Mutational analysis of a minibinder against a Photorhabdus Abi family protein

The target is an Abi family protein from Photorhabdus, possibly represented here by a single domain. Its binding site is largely helical and hydrophobic, with charged side chains and loops around it.

Target sequence: MSEYTDDPFWYLDDKNFFNKKINKIDLLRSKLSNSFTSCNEKYATHYKEKYYNEKNDNYKSLPPFWIIGELATLGNIFVIYDCLDKRRFQISERENILNNLAKEFGVKKFETLVGWISGLRDVRNKCAHHNRLWNSNLRAPAEIIPHLSIPPANNNRIYVFLATLHHLSKILKLGVNVGQDIHILAHEFPRVIPLLHSAGFPETWHTDPFWEL

Starting minibinder (73 residues): SKRKDSRDIIIGFKIFIIMLVESTLIAILAALIEYDDDDDDDSSPLEEFIDPIADRINKNVPEAMKKIAKESS

Backbone model:
């Protein structure tokens, strides 16, 4: 147990969020509060019987972030991070905690990371609606294409988002090889091979060192 | 200091990214297979290909989360 307080209730502290976004974050907090109140799982029931936070009087029943993450959707979590006020995380004139996080992902600004997440959510939504992803036009994520030694056949297709997923896997050391999964896909479903070009895959994409872990 | 106050934000973000990568990759792979439409049992090719990949990803995710928590301590 740490001797110093981490703030596990950081998502309940209005000081972390843009003033303009407080209504949006409060709407989210209300939805989470309703979901958590209705949750009959033992971890939630146990917490509600014994604890409450002192961070936000309007949401005293809401638990630490690492507990609410079990209940929250990916969209819920995105809203929390999208609403953060970067100015509150400035250490000095030249150093910002959220931008330091971005540098771990190979980019300069946290807003670029938020943009990647937003783009991946849009792709996920297209998948859920049974769109034909092979030839769907997509807005290319910032700063991914320069990591590729072999240029995409088309910058505005799913290939660059698969590259984004692989990049994230490498940074976080997940052991997930997105390029290998696509290669196996093409082997198991050979009818995919003719479509790879329209999906943005260049001719010898799998030889690009980018796809190595 | 502000670094200590922000540790939960940073760890939470990395865990969120792990979950996003897993969910999004599986969704993309499933959607890409859909072009191979058939008139019979639509679920079989998806289960045969996607389930082993999902199993592999789900096996790796808890270990990655442990590493992130350890490195941030």
């Amino acid at each position: 147990m740490s001797e110093y307080t981490d703030d596990p209730f950081w998502y309940l502290d209005d000081k972390n969020f843009f003033n303009k976004k407080i209504n949006k974050i409060d709407l989210l907090r209300s939805k989470l509060s309703n979901s958590f109140t209705s949750c009959n799982e033992k971890y939630a029931t146990h917490y509600k019987e014994k604890y409450y936070n002192e961070k936000n009087d309007n949401y005293k029943s809401l638990p630490p972030f690492w507990i609410i993450g079990e209940l929250a959707t990916l969209g819920n979590i995105f809203v929390i991070y999208d609403c953060l006020d970067k100015r509150r995380f400035q250490i000095s004139e030249r150093e910002n905690i959220l931008n330091n996080l971005a540098k771990e992902f190979g980019v300069k600004k946290f807003e670029t990371l938020v943009g990647w997440i937003s783009g991946l959510r849009d792709v996920r939504n297209k998948c859920a609606h049974h769109n034909r992803l092979w030839n769907s036009n997509l807005r290319a994520p910032a700063e991914i294409i320069p990591h590729l030694s072999i240029p995409p056949a088309n910058n505005n297709r799913i290939y660059v988002f698969l590259a984004t997923l692989h990049h994230l896997s490498k940074i976080l050391k997940l052991g997930v090889n997105v390029g290998q999964d696509i290669h196996i896909l093409a082997h198991e479903f050979p009818r995919v091979i003719p479509l790879l070009h329209s999906a943005g895959f260049p001719e010898t994409w799998h030889t690009d060192p980018f796809w190595e872990l | 200091s502000k670094r200590k106050d922000s540790r939960d934000i940073i760890i939470g973000f990395k865990i969120f990214i792990i979950m996003l990568v897993e969910s999004t990759l599986i969704a993309i792979l499933a959607a890409l297979i859909e072009y191979d439409d058939d008139d019979d049992d639509d679920s079989s090719p998806l289960e045969e290909f996607i389930d082993p990949i999902a199993d592999r990803i789900n096996k790796n995710v808890p270990e990655a989360m442990k590493k992130i928590a350890k490195e941030s301590s």

All structures and binding effects described here are computed, not measured. The binder lays its first helix along the site and adds contacts from a loop and a second helix. Each step mutates the parent, meaning the best design so far, and is compared with it. Mutated residues belong to the binder, and their contact partners belong to the target.

Step 1 makes F49Y in the second helix, where Phe49 rests against target Ile184, Leu185, Glu188 and Phe189. With this mutation, binding is predicted to stay about the same. Tyr49 hydrogen-bonds to Glu188 and keeps Phe189 but leaves Ile184 and Leu185, so a polar gain may offset a hydrophobic loss. The parent is retained.

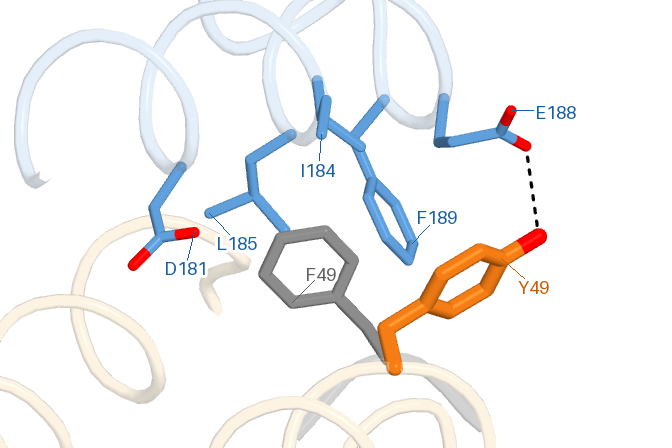
F49Y near target Ile184, Leu185, Glu188 and Phe189, with the old side chain in gray, the new one in orange and target residues in blue. Each close-up shows one of several predicted models, with close polar atoms joined by dashes; the discussion ignores those that don't recur across predictions.

Step 2 combines R7L and Y35D. Arg7, in the first helix, forms a salt bridge with target Asp6, and loop residue Tyr35 lies against Trp134 and Leu195. The variant's predicted affinity probably stays level with the parent's. Leu7 touches Asp6 without the charge pairing, and Asp35 only grazes the target loop around Trp134. Neither original interaction appears essential, and neither mutation is kept.

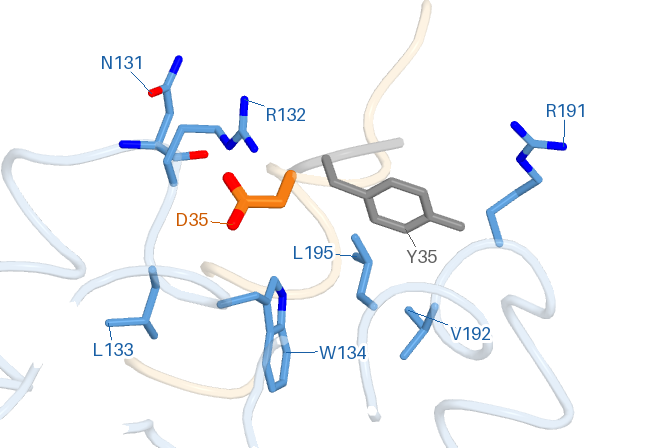
Y35D beside target Arg132, Leu133, Trp134 and Leu195.

Step 3 pairs K2G with A31E, at opposite ends of the first helix. Lys2 makes only marginal contact near target Arg88, while Ala31 touches Cys127. The pair is best regarded as neutral for predicted binding. Gly2 remains peripheral, and Glu31 adds contact with Leu133 and a hydrogen bond to His130. The cost of partly burying a carboxylate may cancel that gain. The parent is unchanged.

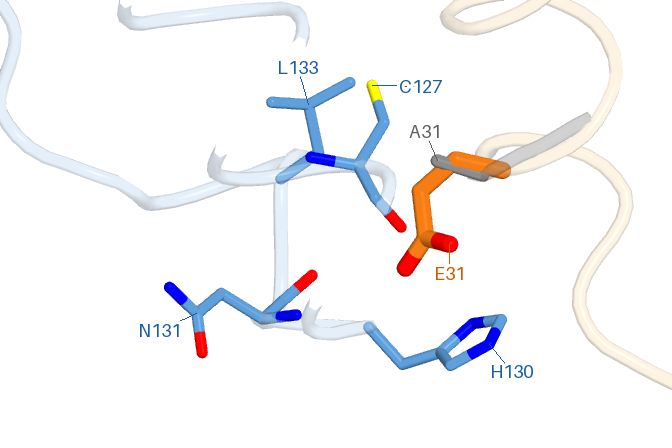
A31E near target Cys127, His130 and Leu133.

Step 4 introduces F16E and A31L in the first helix. Phe16 sits among target Leu74, Ile77, Phe78 and Ile117, and Ala31 meets Cys127. The prediction is parity with the parent, which is retained. Glu16 loses Ile117, whereas Leu31 extends to Leu133 and Trp134. Tolerance of an acid in such hydrophobic surroundings is unexpected; Leu31 may compensate, but the contacts do not settle this.

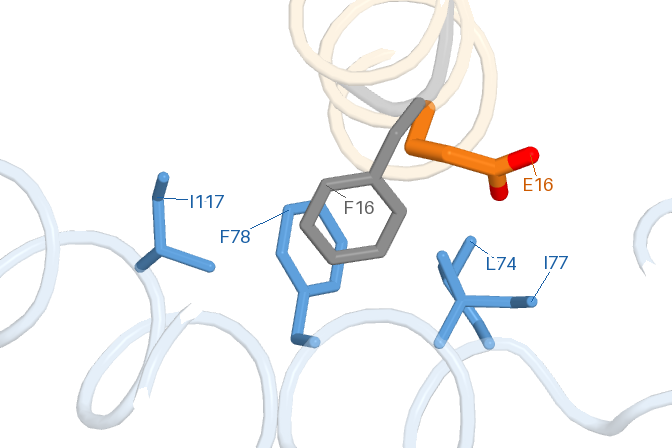
F16E among target Leu74, Ile77, Phe78 and Ile117.

Step 5 makes L25Y and Y35N. Leu25, in the first helix, contacts target Leu165 and Val178, and Tyr35 contacts Trp134 and Leu195. In this variant, the binder's modelled hold on the target is stronger. Tyr25 keeps the leucine's partners, adds Leu162 and Val176, and hydrogen-bonds to Asp181, while Asn35 merely brushes Arg132. The ring plausibly fills hydrophobic space while its hydroxyl finds a polar partner, although the mutations are not tested separately. Both are carried into the new parent.

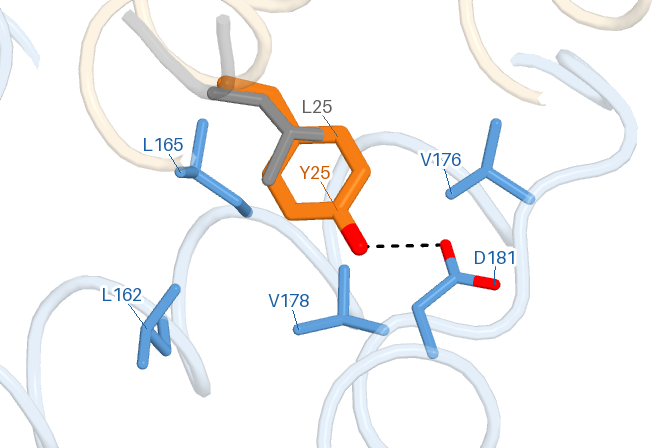
L25Y among target Leu162, Leu165, Val176, Val178 and Asp181.

Step 6 combines R7K and I33V in the first helix. In this parent, Arg7 touches target Tyr4 and Asp6, and Ile33 touches Leu185. The pair produces essentially unaltered predicted binding and is set aside. Lys7 makes a backbone hydrogen bond with Asp6, and Val33 contacts Phe189 instead of Leu185. Both substitutions preserve side-chain character, which probably explains the tolerance.

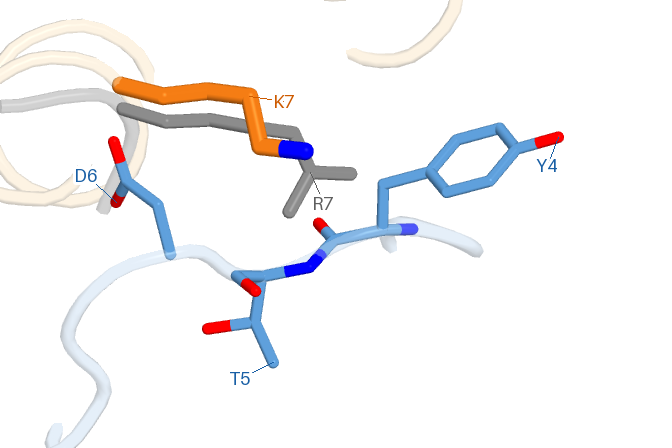
R7K beside target Tyr4, Thr5 and Asp6.

Step 7 pairs I10L with S23A, also in the first helix. Ile10 lies against target Ile97 and Leu101, and Ser23 hydrogen-bonds to Arg124. If these mutations are introduced, binding is expected to stay about the same. Leu10 keeps the same hydrophobic partners, while Ala23 gives up the hydrogen bond, which therefore seems dispensable. The parent stands.

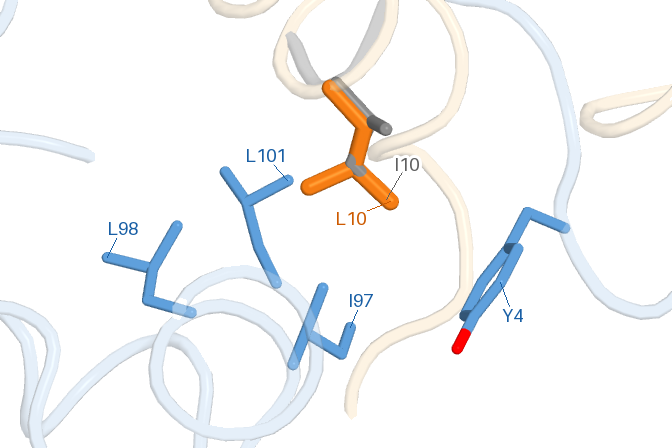
I10L near target Ile97, Leu98 and Leu101.

Step 8 introduces K4R and N35D. Lys4, near the binder's N terminus, skims target Thr5 and Asp6, and Asn35 skims Arg132. Predicted affinity probably remains at the parent's level, and neither mutation is adopted. Arg4 stays marginal and Asp35 settles against Trp134, consistent with both positions being tolerant sites at the rim.

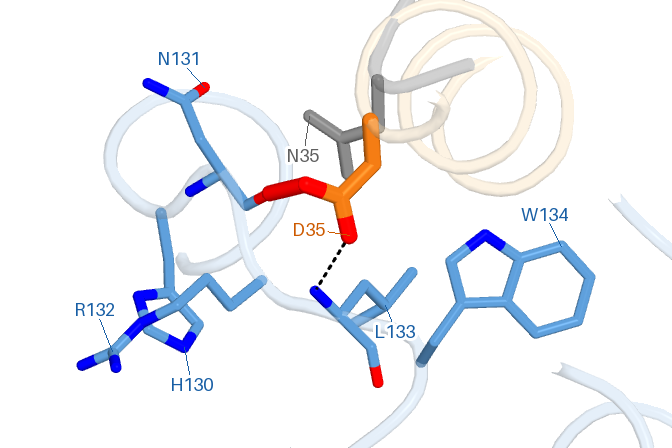
N35D beside target Arg132, Leu133 and Trp134.

Step 9 makes D8N alone. Asp8, in the first helix, hydrogen-bonds to the backbone of target Asp7 but sits close to the like charge of Asp6. This mutation is an upgrade to predicted binding. Asn8 makes only light contacts, and elsewhere binder Arg3 gains a salt bridge with target Glu95 and binder Lys14 reaches target Phe105. An amide of similar size probably helps by removing repulsion from the target's acidic N-terminal segment. D8N joins the parent.

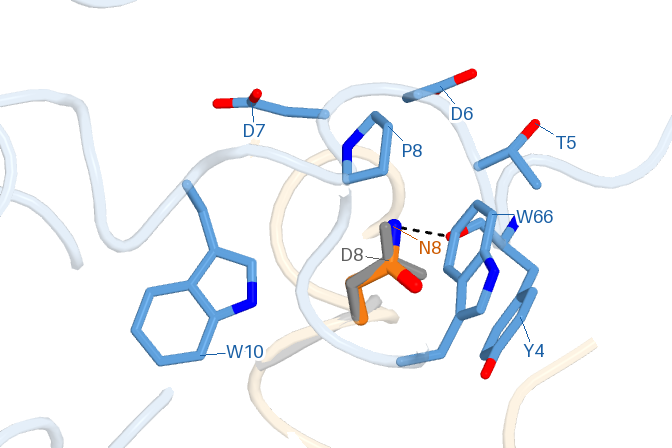
D8N near target Asp6, Asp7, Pro8 and Trp10.

Step 10 combines F13N and K14M in the first helix. Phe13 is surrounded by target Tyr81, Leu101, Phe110, Leu113 and Ile117; Lys14 lies against Leu101 and Phe105 and forms a salt bridge with Glu104. The prediction is a large loss of affinity, and the variant is discarded. It cannot be placed reliably on the target, so its contacts are unknown. Replacing a buried ring with a small polar group is a likely cause, but the missing lysine charge may also contribute.

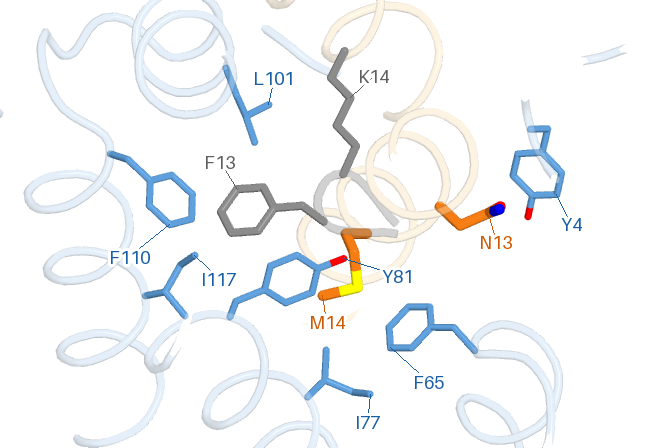
F13N and K14M laid onto the parent's pose, near target Tyr81, Leu101, Phe110 and Ile117.

Step 11 makes L20Q midway along the first helix, where Leu20 contacts target Ile117 and Leu120. In this variant, the modelled hold on the target is weaker. Gln20 keeps Ile117 but loses Leu120, and contacts at the binder's N terminus rearrange. A polar amide probably suits this hydrophobic surface poorly, and the parent keeps its leucine.

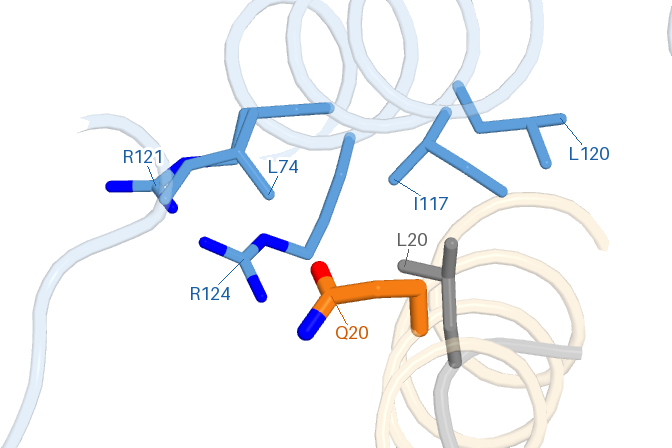
L20Q near target Ile117, Leu120 and Arg121.

Step 12 pairs Y25E with A64V. Tyr25 spans target Leu162, Leu165, Val176 and Val178 and hydrogen-bonds to Asp181; Ala64, in the second helix, lies just within reach of Leu172 and Leu174. The pair produces much weaker predicted binding and is dropped. Glu25 loses Leu162, Leu165 and Val176 and places a negative charge beside Asp181, while Val64 contacts Leu174. Lost packing and repulsion at position 25 offer the likeliest explanation, though a contribution from Val64 is not excluded.

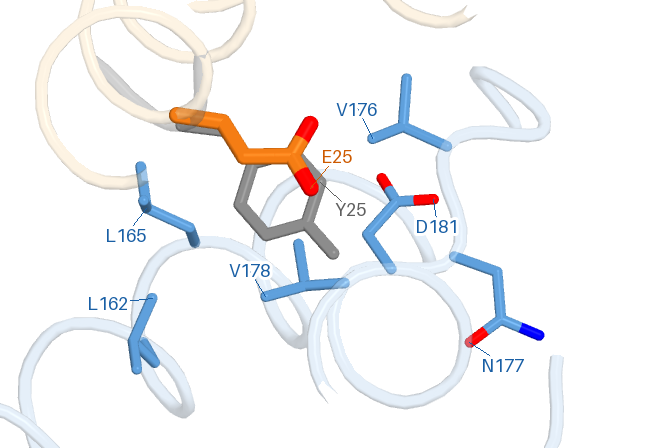
Y25E among target Leu162, Leu165, Val178 and Asp181.

Step 13 introduces F13L and L20I. Phe13 occupies the target pocket running from Tyr81 to Leu113 and Ile117, and Leu20 touches Ile117 and Leu120. With these mutations, binding is predicted to weaken. Leu13 no longer reaches Leu113 or Ile117, and Ile20 exchanges Leu120 for Arg121. Both remain hydrophobic, suggesting that size and shape also matter at one or both positions. The parent is retained.

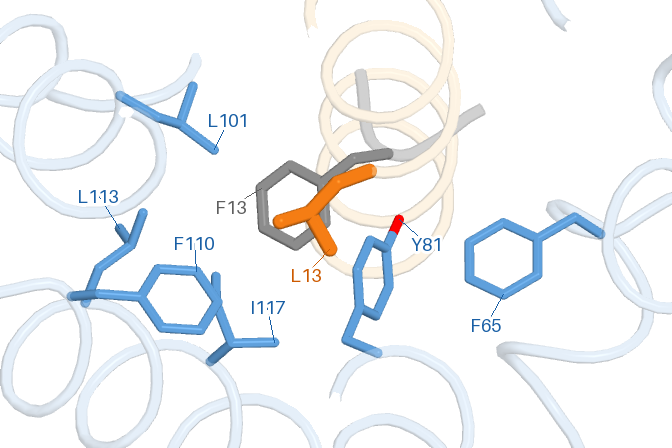
F13L among target Tyr81, Leu101, Phe110, Leu113 and Ile117.

Step 14 combines F49L and I53Y in the second helix. Phe49 covers target Ile184, Leu185 and Phe189, and Ile53 touches Asp181. Predicted affinity probably falls below the parent's, and the pair is not kept. Leu49 holds only Phe189, Tyr53 adds a hydrogen bond to Glu188, and binder Pro45 loses contact with target Phe189. F49Y also gives up Ile184 and Leu185 with no net penalty, so the absence of a ring at 49 or the added bulk at 53 may be responsible.

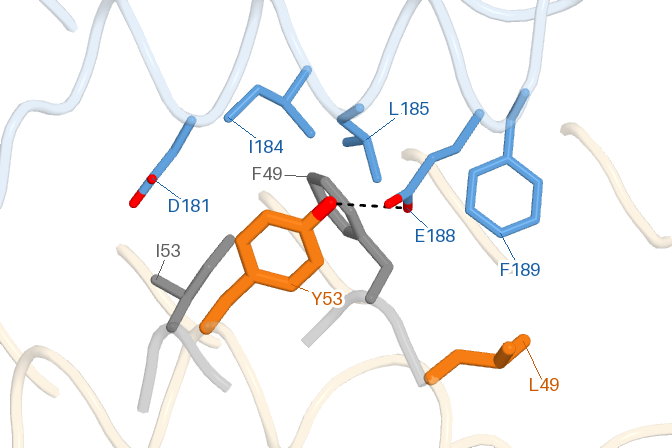
F49L and I53Y near target Asp181, Ile184, Leu185, Glu188 and Phe189.

Step 15 pairs A31Y with N60V. Ala31 touches target Cys127, and Asn60, in the second helix, rests against Leu174 and hydrogen-bonds to its backbone. Together they are a downgrade to predicted binding and are not adopted. Tyr31 gains extensive contact from His130 to Trp134, including backbone hydrogen bonds, but binder Ala27 and Ile28 lose target Cys127 and Leu133, respectively. Val60 cannot make the asparagine's hydrogen bond. That loss, or displacement by a ring bulkier than the tolerated glutamate and leucine, may outweigh the new contacts.

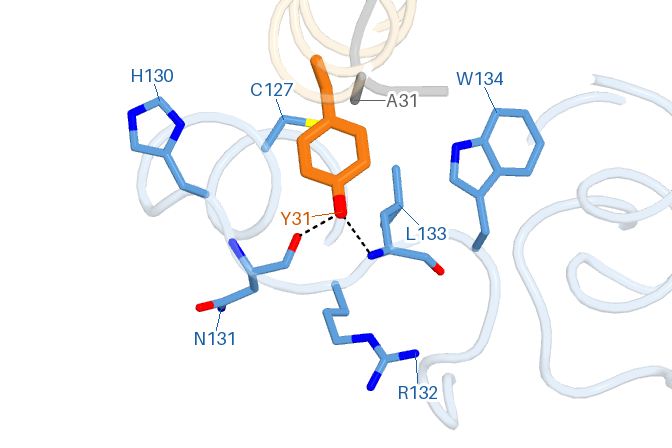
A31Y beside target Cys127, His130, Asn131, Leu133 and Trp134.

The best design is the parent established in step 9, carrying D8N, L25Y and Y35N. It is predicted to bind better than the starting design, and its interface is modelled with confidence.

Final sequence: SKRKDSRNIIIGFKIFIIMLVESTYIAILAALIENDDDDDDDSSPLEEFIDPIADRINKNVPEAMKKIAKESS

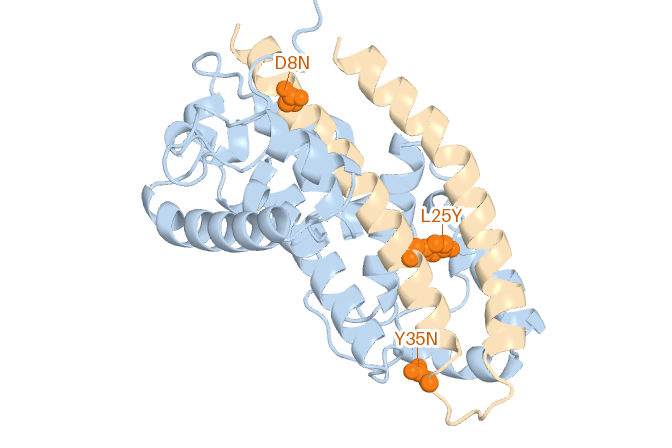
The final complex, with the target in pale blue, the binder in pale orange and side chains that differ from the start as orange spheres.

For this target, the predictions favor a well-fitted hydrophobic face on the binder's first helix: phenylalanine at 13, leucine at 20, and a tyrosine at 25 that can hydrogen-bond to target Asp181. They also favor neutral asparagine over aspartate at 8, beside target Asp6. Binder Lys14, Phe49, Ile53 and Asn60 are worth preserving, although the evidence for them, as for positions 13 and 25, comes from paired mutations. Binder positions 2, 4, 7, 23 and 35 appear tolerant. The changes to avoid are acids facing the target's aspartates, polar or smaller side chains at 13, polar ones at 20, and added bulk that gains contacts at the expense of neighboring ones.